User: The target is shikimate kinase from Verrucomicrobiota: MTAADVNLYLVGFMGTGKTTIGRAVAQRIGFTLIDSDQEIERQQGRPITEIFTQDGEPAFRALERAFIENGHPAERAVVSCGGGLIVPAGMLELLQSRGVVICLHASIETILARTARHRHRPLLNVEDPDARVRALYAQREPIYRRAGTMLLTDSRSLSEITGHVIRTWRREAAEFVRRHS

The starting design is a 74-residue minibinder: MKSLFEIPPNSEEYQREKKRYEKEIADVEKQIDELKEEMKDLDENDPEYIDRLDELQDDLEFLRNLYFYGFYER

Where does it sit?

Reply: Its two helices lie across a site rich in positive charge, including target Lys18, Arg23, Arg121 and Arg132. Target Met14, Phe52 and Leu123 offer nonpolar surface. All structures and binding effects here are computed estimates that only experiments could confirm.

User: Each variant builds on the incumbent, the best design so far. Binder Leu35 in helix 1 touches target Arg121, and Phe62 in helix 2 touches target Met14, Thr115 and His118. Is L35V/F62Y favourable or unfavourable?

Reply: Favourable, by prediction, so it becomes the incumbent. Both positions keep their partners, while helix 1 gains contacts with target Leu124 and Asn125. That helix may settle better, though neither substitution can be credited alone.

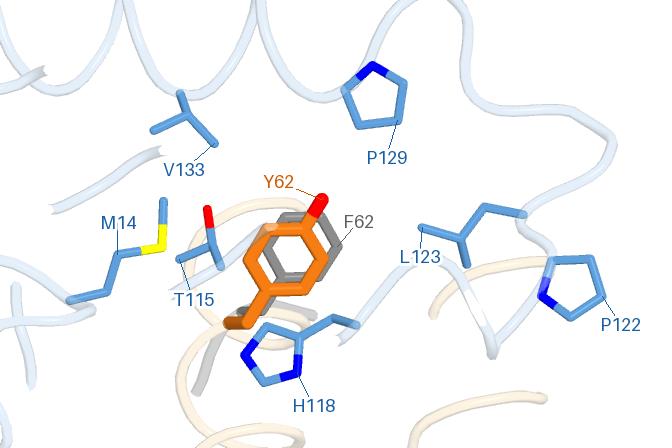
F62Y near target Met14, Thr115 and His118, with the old side chain gray, the new one orange and target residues blue. These views use one predicted model apiece and draw its polar contacts as dashes; the text counts only contacts that most of the models share.

User: In helix 2, Leu60 has no steady partner and Leu63 rests on target Leu123. What consequence does L60V/L63P have?

Reply: Predicted binding weakens, and the incumbent stays. Val60 finds no partner either, Pro63 only grazes Leu123, and binder Glu61 loses target Met14 and Lys18. Proline lacks a backbone NH and probably distorts the helix.

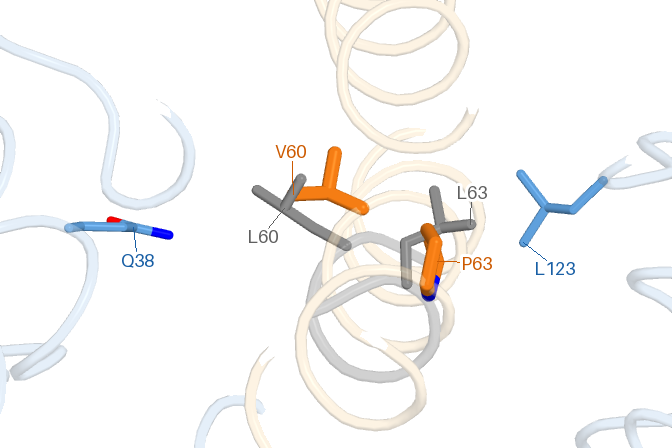
L63P and L60V with target Gln38 and Leu123.

User: Further along, Leu66 contacts target Arg132, and Phe68 contacts target Ile48 and Phe52. Is the L66H/F68V variant a better binder than the incumbent?

Reply: No, it is predicted to be poorer and is dropped. His66 reaches target Met14, Pro129, Arg132 and Val133, while Val68 trades Ile48 for target Thr49. Enclosing a polar histidine or shrinking residue 68 may cost more than the added contacts return.

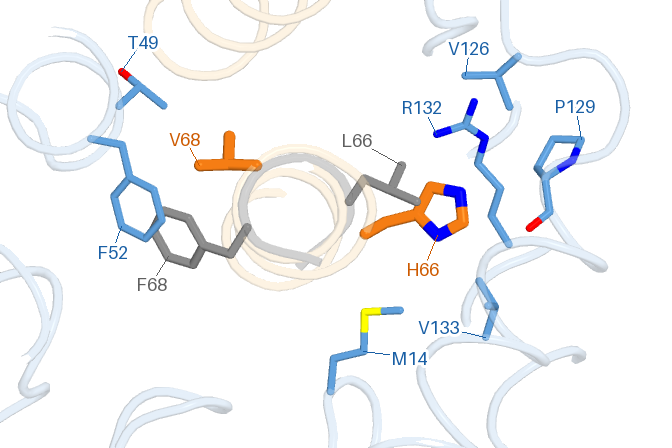
L66H and F68V with target Met14, Thr49, Phe52 and Arg132.

User: Gln57 in helix 2 touches target Thr19 and hydrogen-bonds to target Gln38. Glu73, in the binder's tail, pairs with target Arg140. Does binding rise after Q57M/E73I?

Reply: Yes, computed binding rises, and both substitutions carry forward. Met57 lies against target Thr19, Asp35 and Gln38, while Ile73 has no stable contact. Methionine's flexible packing may outweigh the lost salt bridge, but the two effects are not separated.

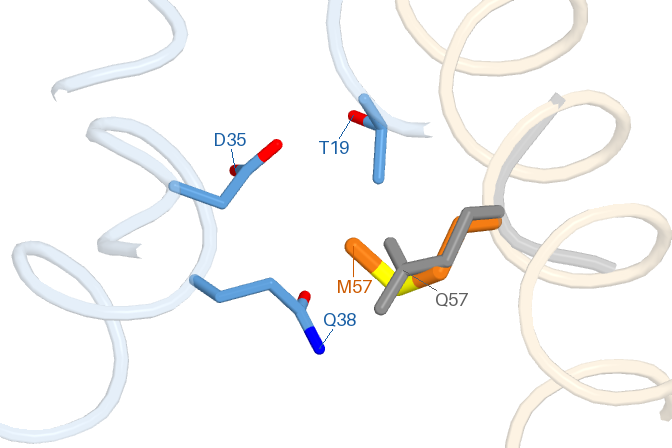
Q57M with target Thr19, Asp35 and Gln38.

User: Glu29 in helix 1 touches target Thr49, and binder Leu63 still meets target Leu123. Is E29N/L63M harmful or helpful?

Reply: Harmful, the predictions suggest, so it is set aside. Asn29 hydrogen-bonds to Thr49, but Met63 moves to target Arg121, and binder Asp27 loses its hold on target Leu123 and Leu124. A looser grip on that loop is a plausible cause.

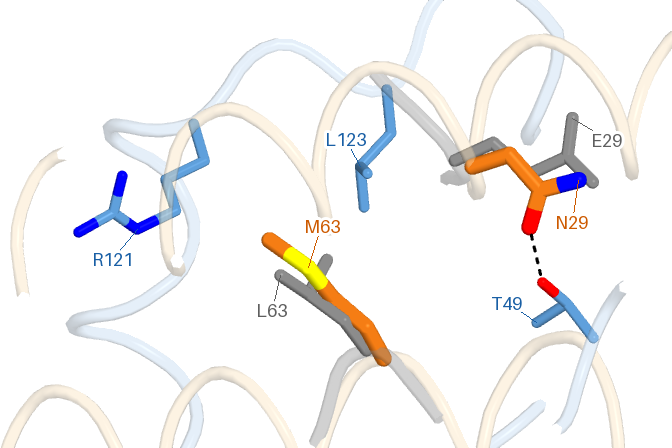
E29N and L63M with target Thr49, Arg121 and Leu123.

User: Ile32 in helix 1 grazes target Thr49. Glu61 in helix 2 touches target Met14 and forms a salt bridge with target Lys18. State whether I32N/E61M is favourable or unfavourable.

Reply: Strongly unfavourable in the predictions, and it is discarded. The binder cannot be placed reliably, so its new contacts are unknown. Losing the Lys18 pairing could be responsible, as could a polar asparagine unsettling the binder's fold.

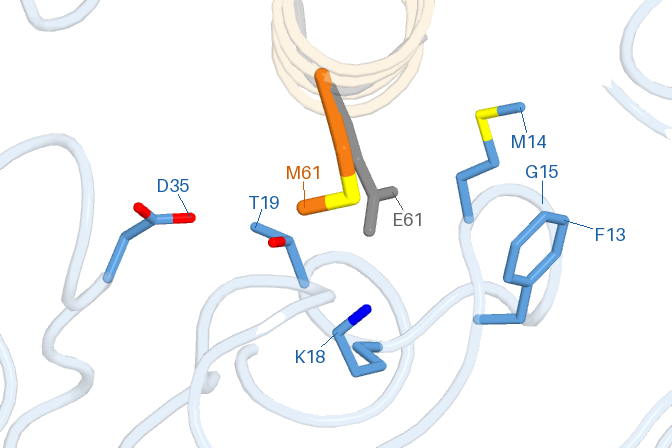
E61M with target Met14, Lys18 and their neighbours.

User: Asp27 in helix 1 touches target Leu123 and hydrogen-bonds to target Leu124 and Asn125. Phe71, in the tail, contacts target Phe52. What does D27L/F71V do to binding?

Reply: Modelled binding becomes weaker, so the incumbent stands. Leu27 keeps only Leu123, and Val71 merely brushes target Arg132. Leucine's side chain cannot hydrogen-bond to the loop's backbone, which probably contributes.

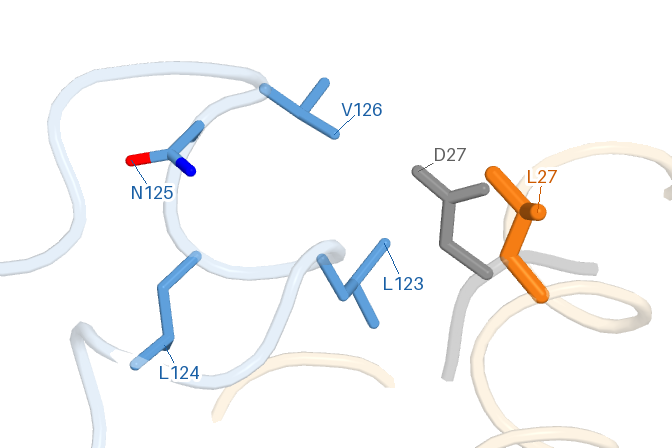
D27L beside the target loop from Leu123 to Val126.

User: In helix 1, Glu24 touches target Val126 and pairs with target Arg132, while Glu38 pairs with target Arg121. Determine whether binding rises after E24W/E38W.

Reply: No, it is predicted to fall, and the glutamates stay. Each tryptophan lies against the corresponding arginine, and binder Asp27 loses target Asn125. Aromatic packing seems a poor replacement for charge pairing here.

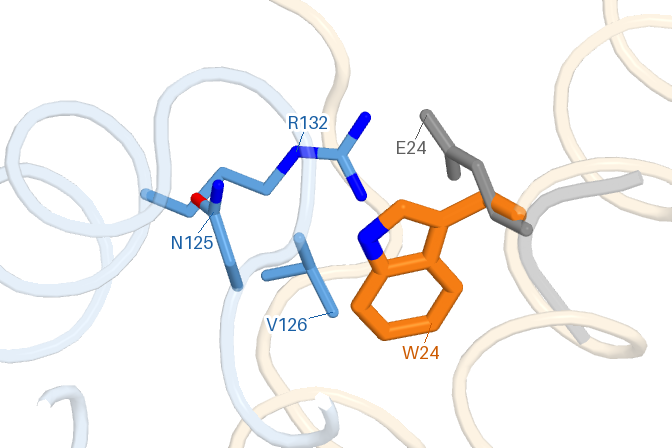
E24W with target Asn125, Val126 and Arg132.

User: At opposite ends of helix 2, Ile50 touches target Arg23, and Tyr69 covers target Arg132, Ala135 and Leu136. Is I50E/Y69Q harmful or helpful?

Reply: Harmful, as modelled, so it is not kept. Glu50 retains Arg23 and hydrogen-bonds to target Gln27, but Gln69 holds only Arg132. The ring's broad packing is probably missed.

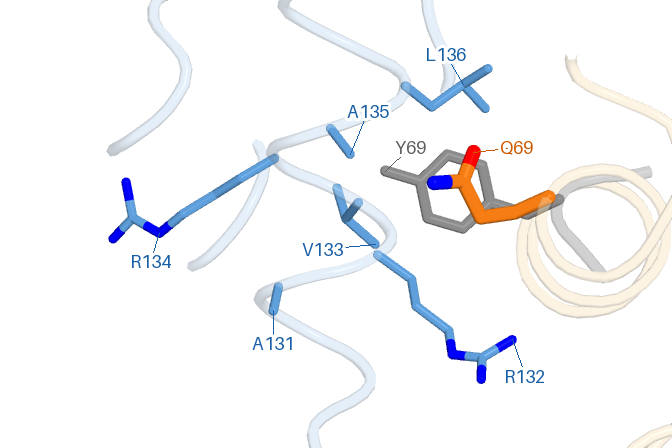
Y69Q with target Arg132, Ala135 and Leu136.

User: Asp58 in helix 2 just reaches target Thr20, and binder Phe71 rests on target Phe52. Is D58E/F71Y a better binder than the incumbent?

Reply: No, they are predicted to be on par, so the incumbent remains. Glu58 hydrogen-bonds to Thr20 and pairs with target Arg117, while Tyr71 only skims target Phe52 and Thr53. A gain and a loss may cancel.

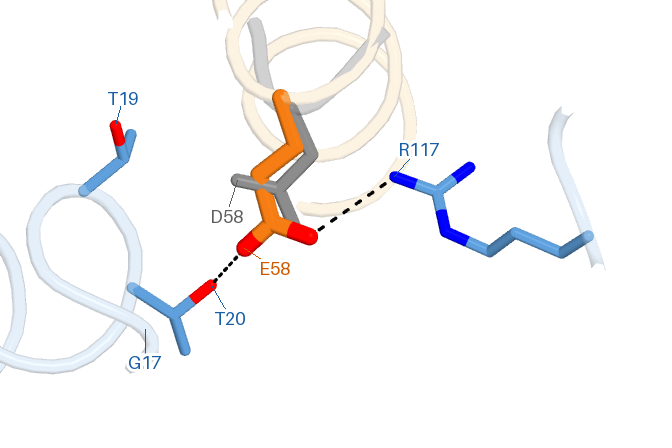
D58E with target Thr19, Thr20 and Arg117.

User: Tyr67 in helix 2 lies against target Thr49 and Phe52, hydrogen-bonding to the former's backbone. Binder Phe71 also meets Phe52. Is Y67T/F71K favourable or unfavourable?

Reply: Unfavourable, by prediction, and it is dropped. Thr67 hardly reaches Thr49, and Lys71 has no lasting partner. Removing both rings probably leaves this patch poorly covered.

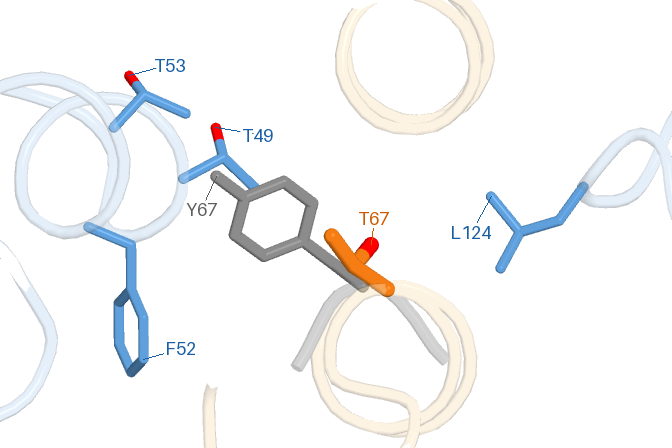
Y67T with target Thr49, Phe52 and Thr53.

User: Binder Leu60 now brushes target Gln38, and Tyr69 still covers target Arg132, Ala135 and Leu136. What consequence does L60R/Y69A have?

Reply: Binding is expected to weaken, so neither substitution is kept. Arg60 pairs with target Glu41, but Ala69 scarcely reaches Leu136 and the binder shifts position. As with glutamine, this suggests that position 69 benefits from a large ring.

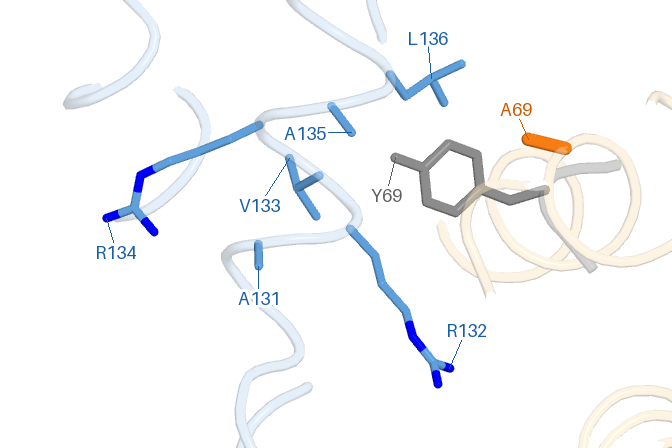
Y69A beside target residues Ala131 to Leu136.

User: Binder Asp27 grips the target loop from Leu123 to Asn125, and Phe68 sits on target Ile48 and Phe52. Does binding rise after D27S/F68M?

Reply: Yes, predicted binding rises, making this the incumbent. Ser27 keeps the hydrogen bond to target Leu124's backbone, which leucine could not make. Met68 keeps both partners, whereas valine loses Ile48. Binder Phe5 also gains target Phe52, Thr53 and Glu57, which may explain the improvement, though either substitution could be behind it.

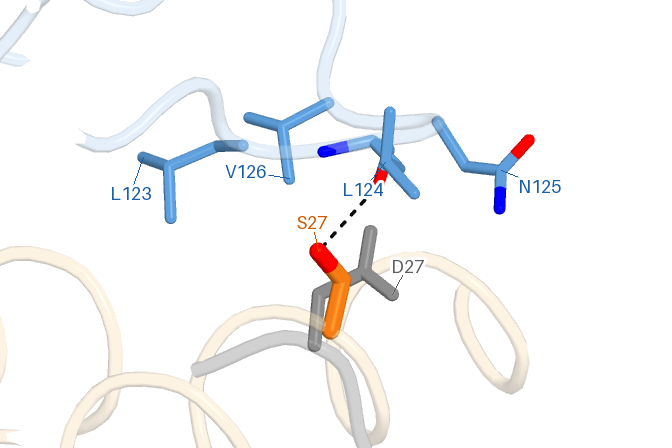
D27S with target Leu123, Leu124, Asn125 and Val126.

User: Asp54 in helix 2 forms a salt bridge with target Arg23, and binder Tyr67 now touches target Thr49 and Thr53. Is D54M/Y67Q harmful or helpful?

Reply: Very harmful, as computed, and it is discarded. Met54 touches target Thr19, Thr20 and Arg23 but cannot pair charges. Gln67 keeps only Thr49, and binder Phe5 loses its contacts. The missing salt bridge and aromatic packing may both matter.

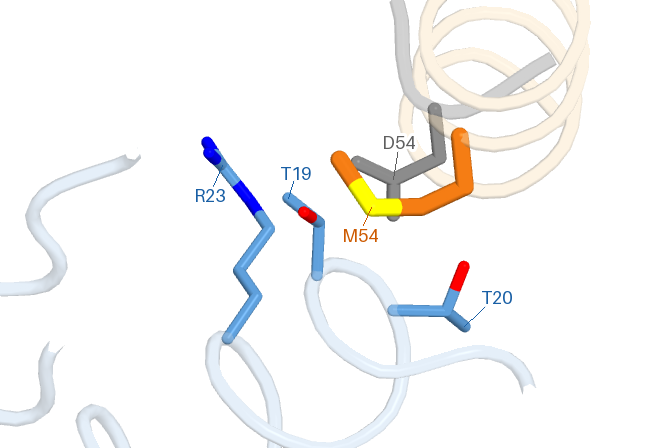
D54M with target Thr19, Thr20 and Arg23.

User: Lys36 in helix 1 pairs with target Glu41, as binder Asp54 does with target Arg23. Is K36Y/D54K a better binder than the incumbent?

Reply: No, it is predicted to be far poorer, so the incumbent holds. Tyr36 hydrogen-bonds to Glu41 and touches target Pro47, while Lys54 meets target Thr20. Both salt bridges disappear, and a positive charge near Arg23 probably adds to the cost.

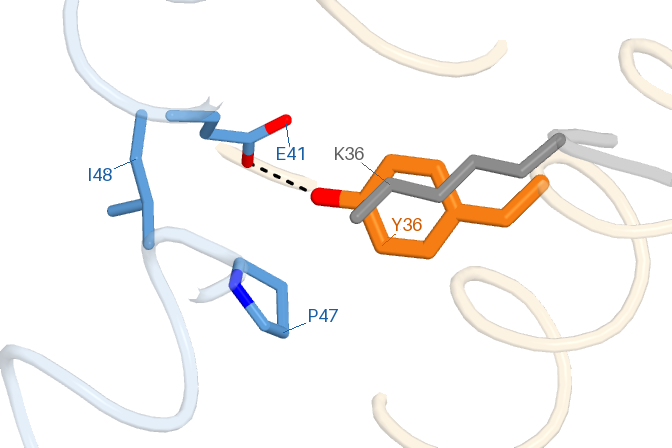
K36Y with target Glu41, Pro47 and Ile48.

User: Glu61 and Asn65 in helix 2 both touch target Met14, and Glu61 pairs with target Lys18. State whether E61V/N65R is favourable or unfavourable.

Reply: Strongly unfavourable, by prediction, and it is dropped. No dependable placement emerges, so there are no contacts to interpret. Both variants lacking Glu61 behave this way, which points to its salt bridge, although each carries a second substitution.

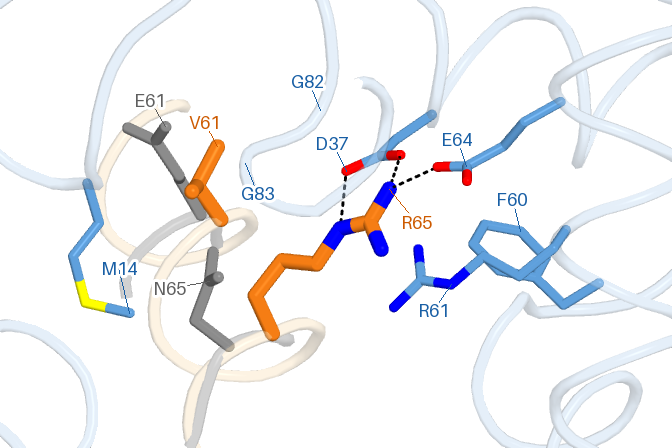
N65R and E61V with target Met14, Asp37, Phe60 and Arg61.

User: Phe5, in the binder's opening loop, touches target Phe52 and Thr53 and shares a backbone hydrogen bond with target Glu57. Val28 in helix 1 grazes target Leu123 and Val126. Determine whether binding rises after F5N/V28F.

Reply: No, modelled binding falls, and the incumbent stays. Phe28 packs more fully against both partners, but Asn5 has no steady contact, and binder Pro9 leaves target Gln54 and Asp55. The ring at position 5 may anchor that loop.

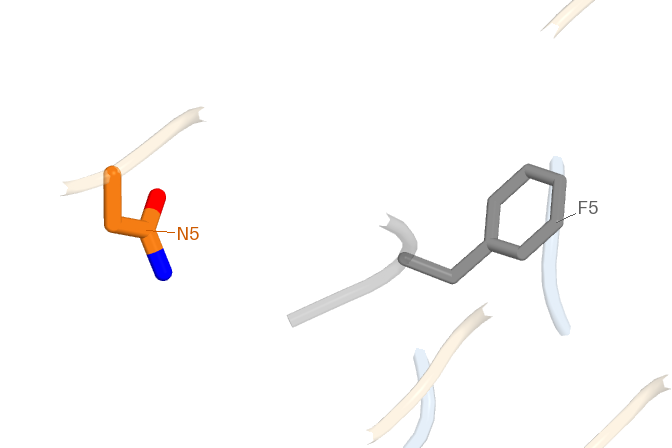
F5N, with the old binder laid onto the new pose and no target residue near enough to draw.

User: Binder Phe5 has those same contacts. Asp59 in helix 2 pairs with target Arg117 and Arg121 and hydrogen-bonds to target His118. Is F5W/D59A harmful or helpful?

Reply: Very harmful, according to the predictions, so it is rejected. Neither Trp5 nor Ala59 holds the target, and the binder shifts. Removing an acid from between two arginines is a likely cause, and tryptophan may also be too bulky for phenylalanine's place.

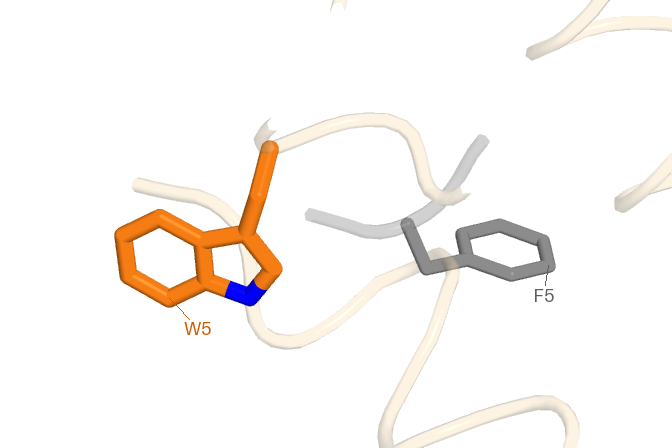
F5W, with the old binder overlaid on the new pose and no target residue close enough to show.

User: Which design is best overall?

Reply: The one carrying L35V/F62Y, Q57M/E73I and D27S/F68M. It has a confidently modelled interface and is predicted to bind far better than the start.

Its sequence is: MKSLFEIPPNSEEYQREKKRYEKEIASVEKQIDEVKEEMKDLDENDPEYIDRLDELMDDLEYLRNLYMYGFYIR

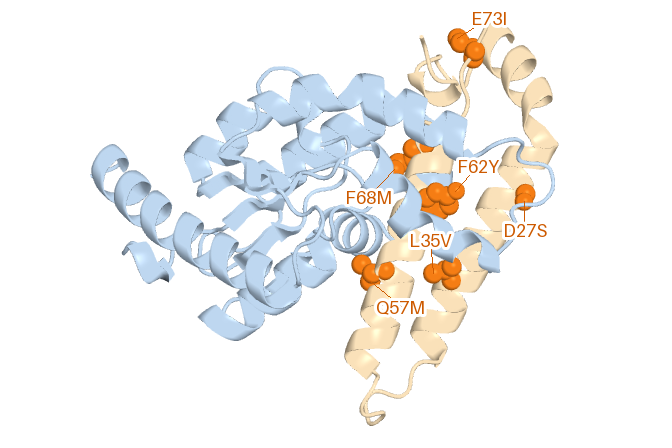
The final complex, with the target pale blue, the binder pale orange and side chains that differ from the start as orange spheres.

User: What does this target want from a binder?

Reply: The predictions favour acids along helix 2 facing the target's positive charges: Asp54 for Arg23, Asp59 for Arg117 and Arg121, and Glu61 for Lys18. Every large predicted loss involves replacing one of these acids. Helix 1 adds salt bridges through Glu24, Lys36 and Glu38, and binder position 27 suits a small polar side chain that can hydrogen-bond to the backbone of target Leu124.

Around these, the predictions favour well-fitted packing: binder Phe5, Tyr67 and Met68 on the target helix spanning Ile48 to Thr53, Leu63 on target Leu123, and Tyr69 on target Leu136. Binder Val35, Met57 and Tyr62 also fit their surroundings.

They argue against proline within helix 2, shrinking the aromatic anchors, and trading those salt bridges for bulk. Extra contacts alone do not guarantee a gain. Since all substitutions come in pairs, each single-position preference remains an inference.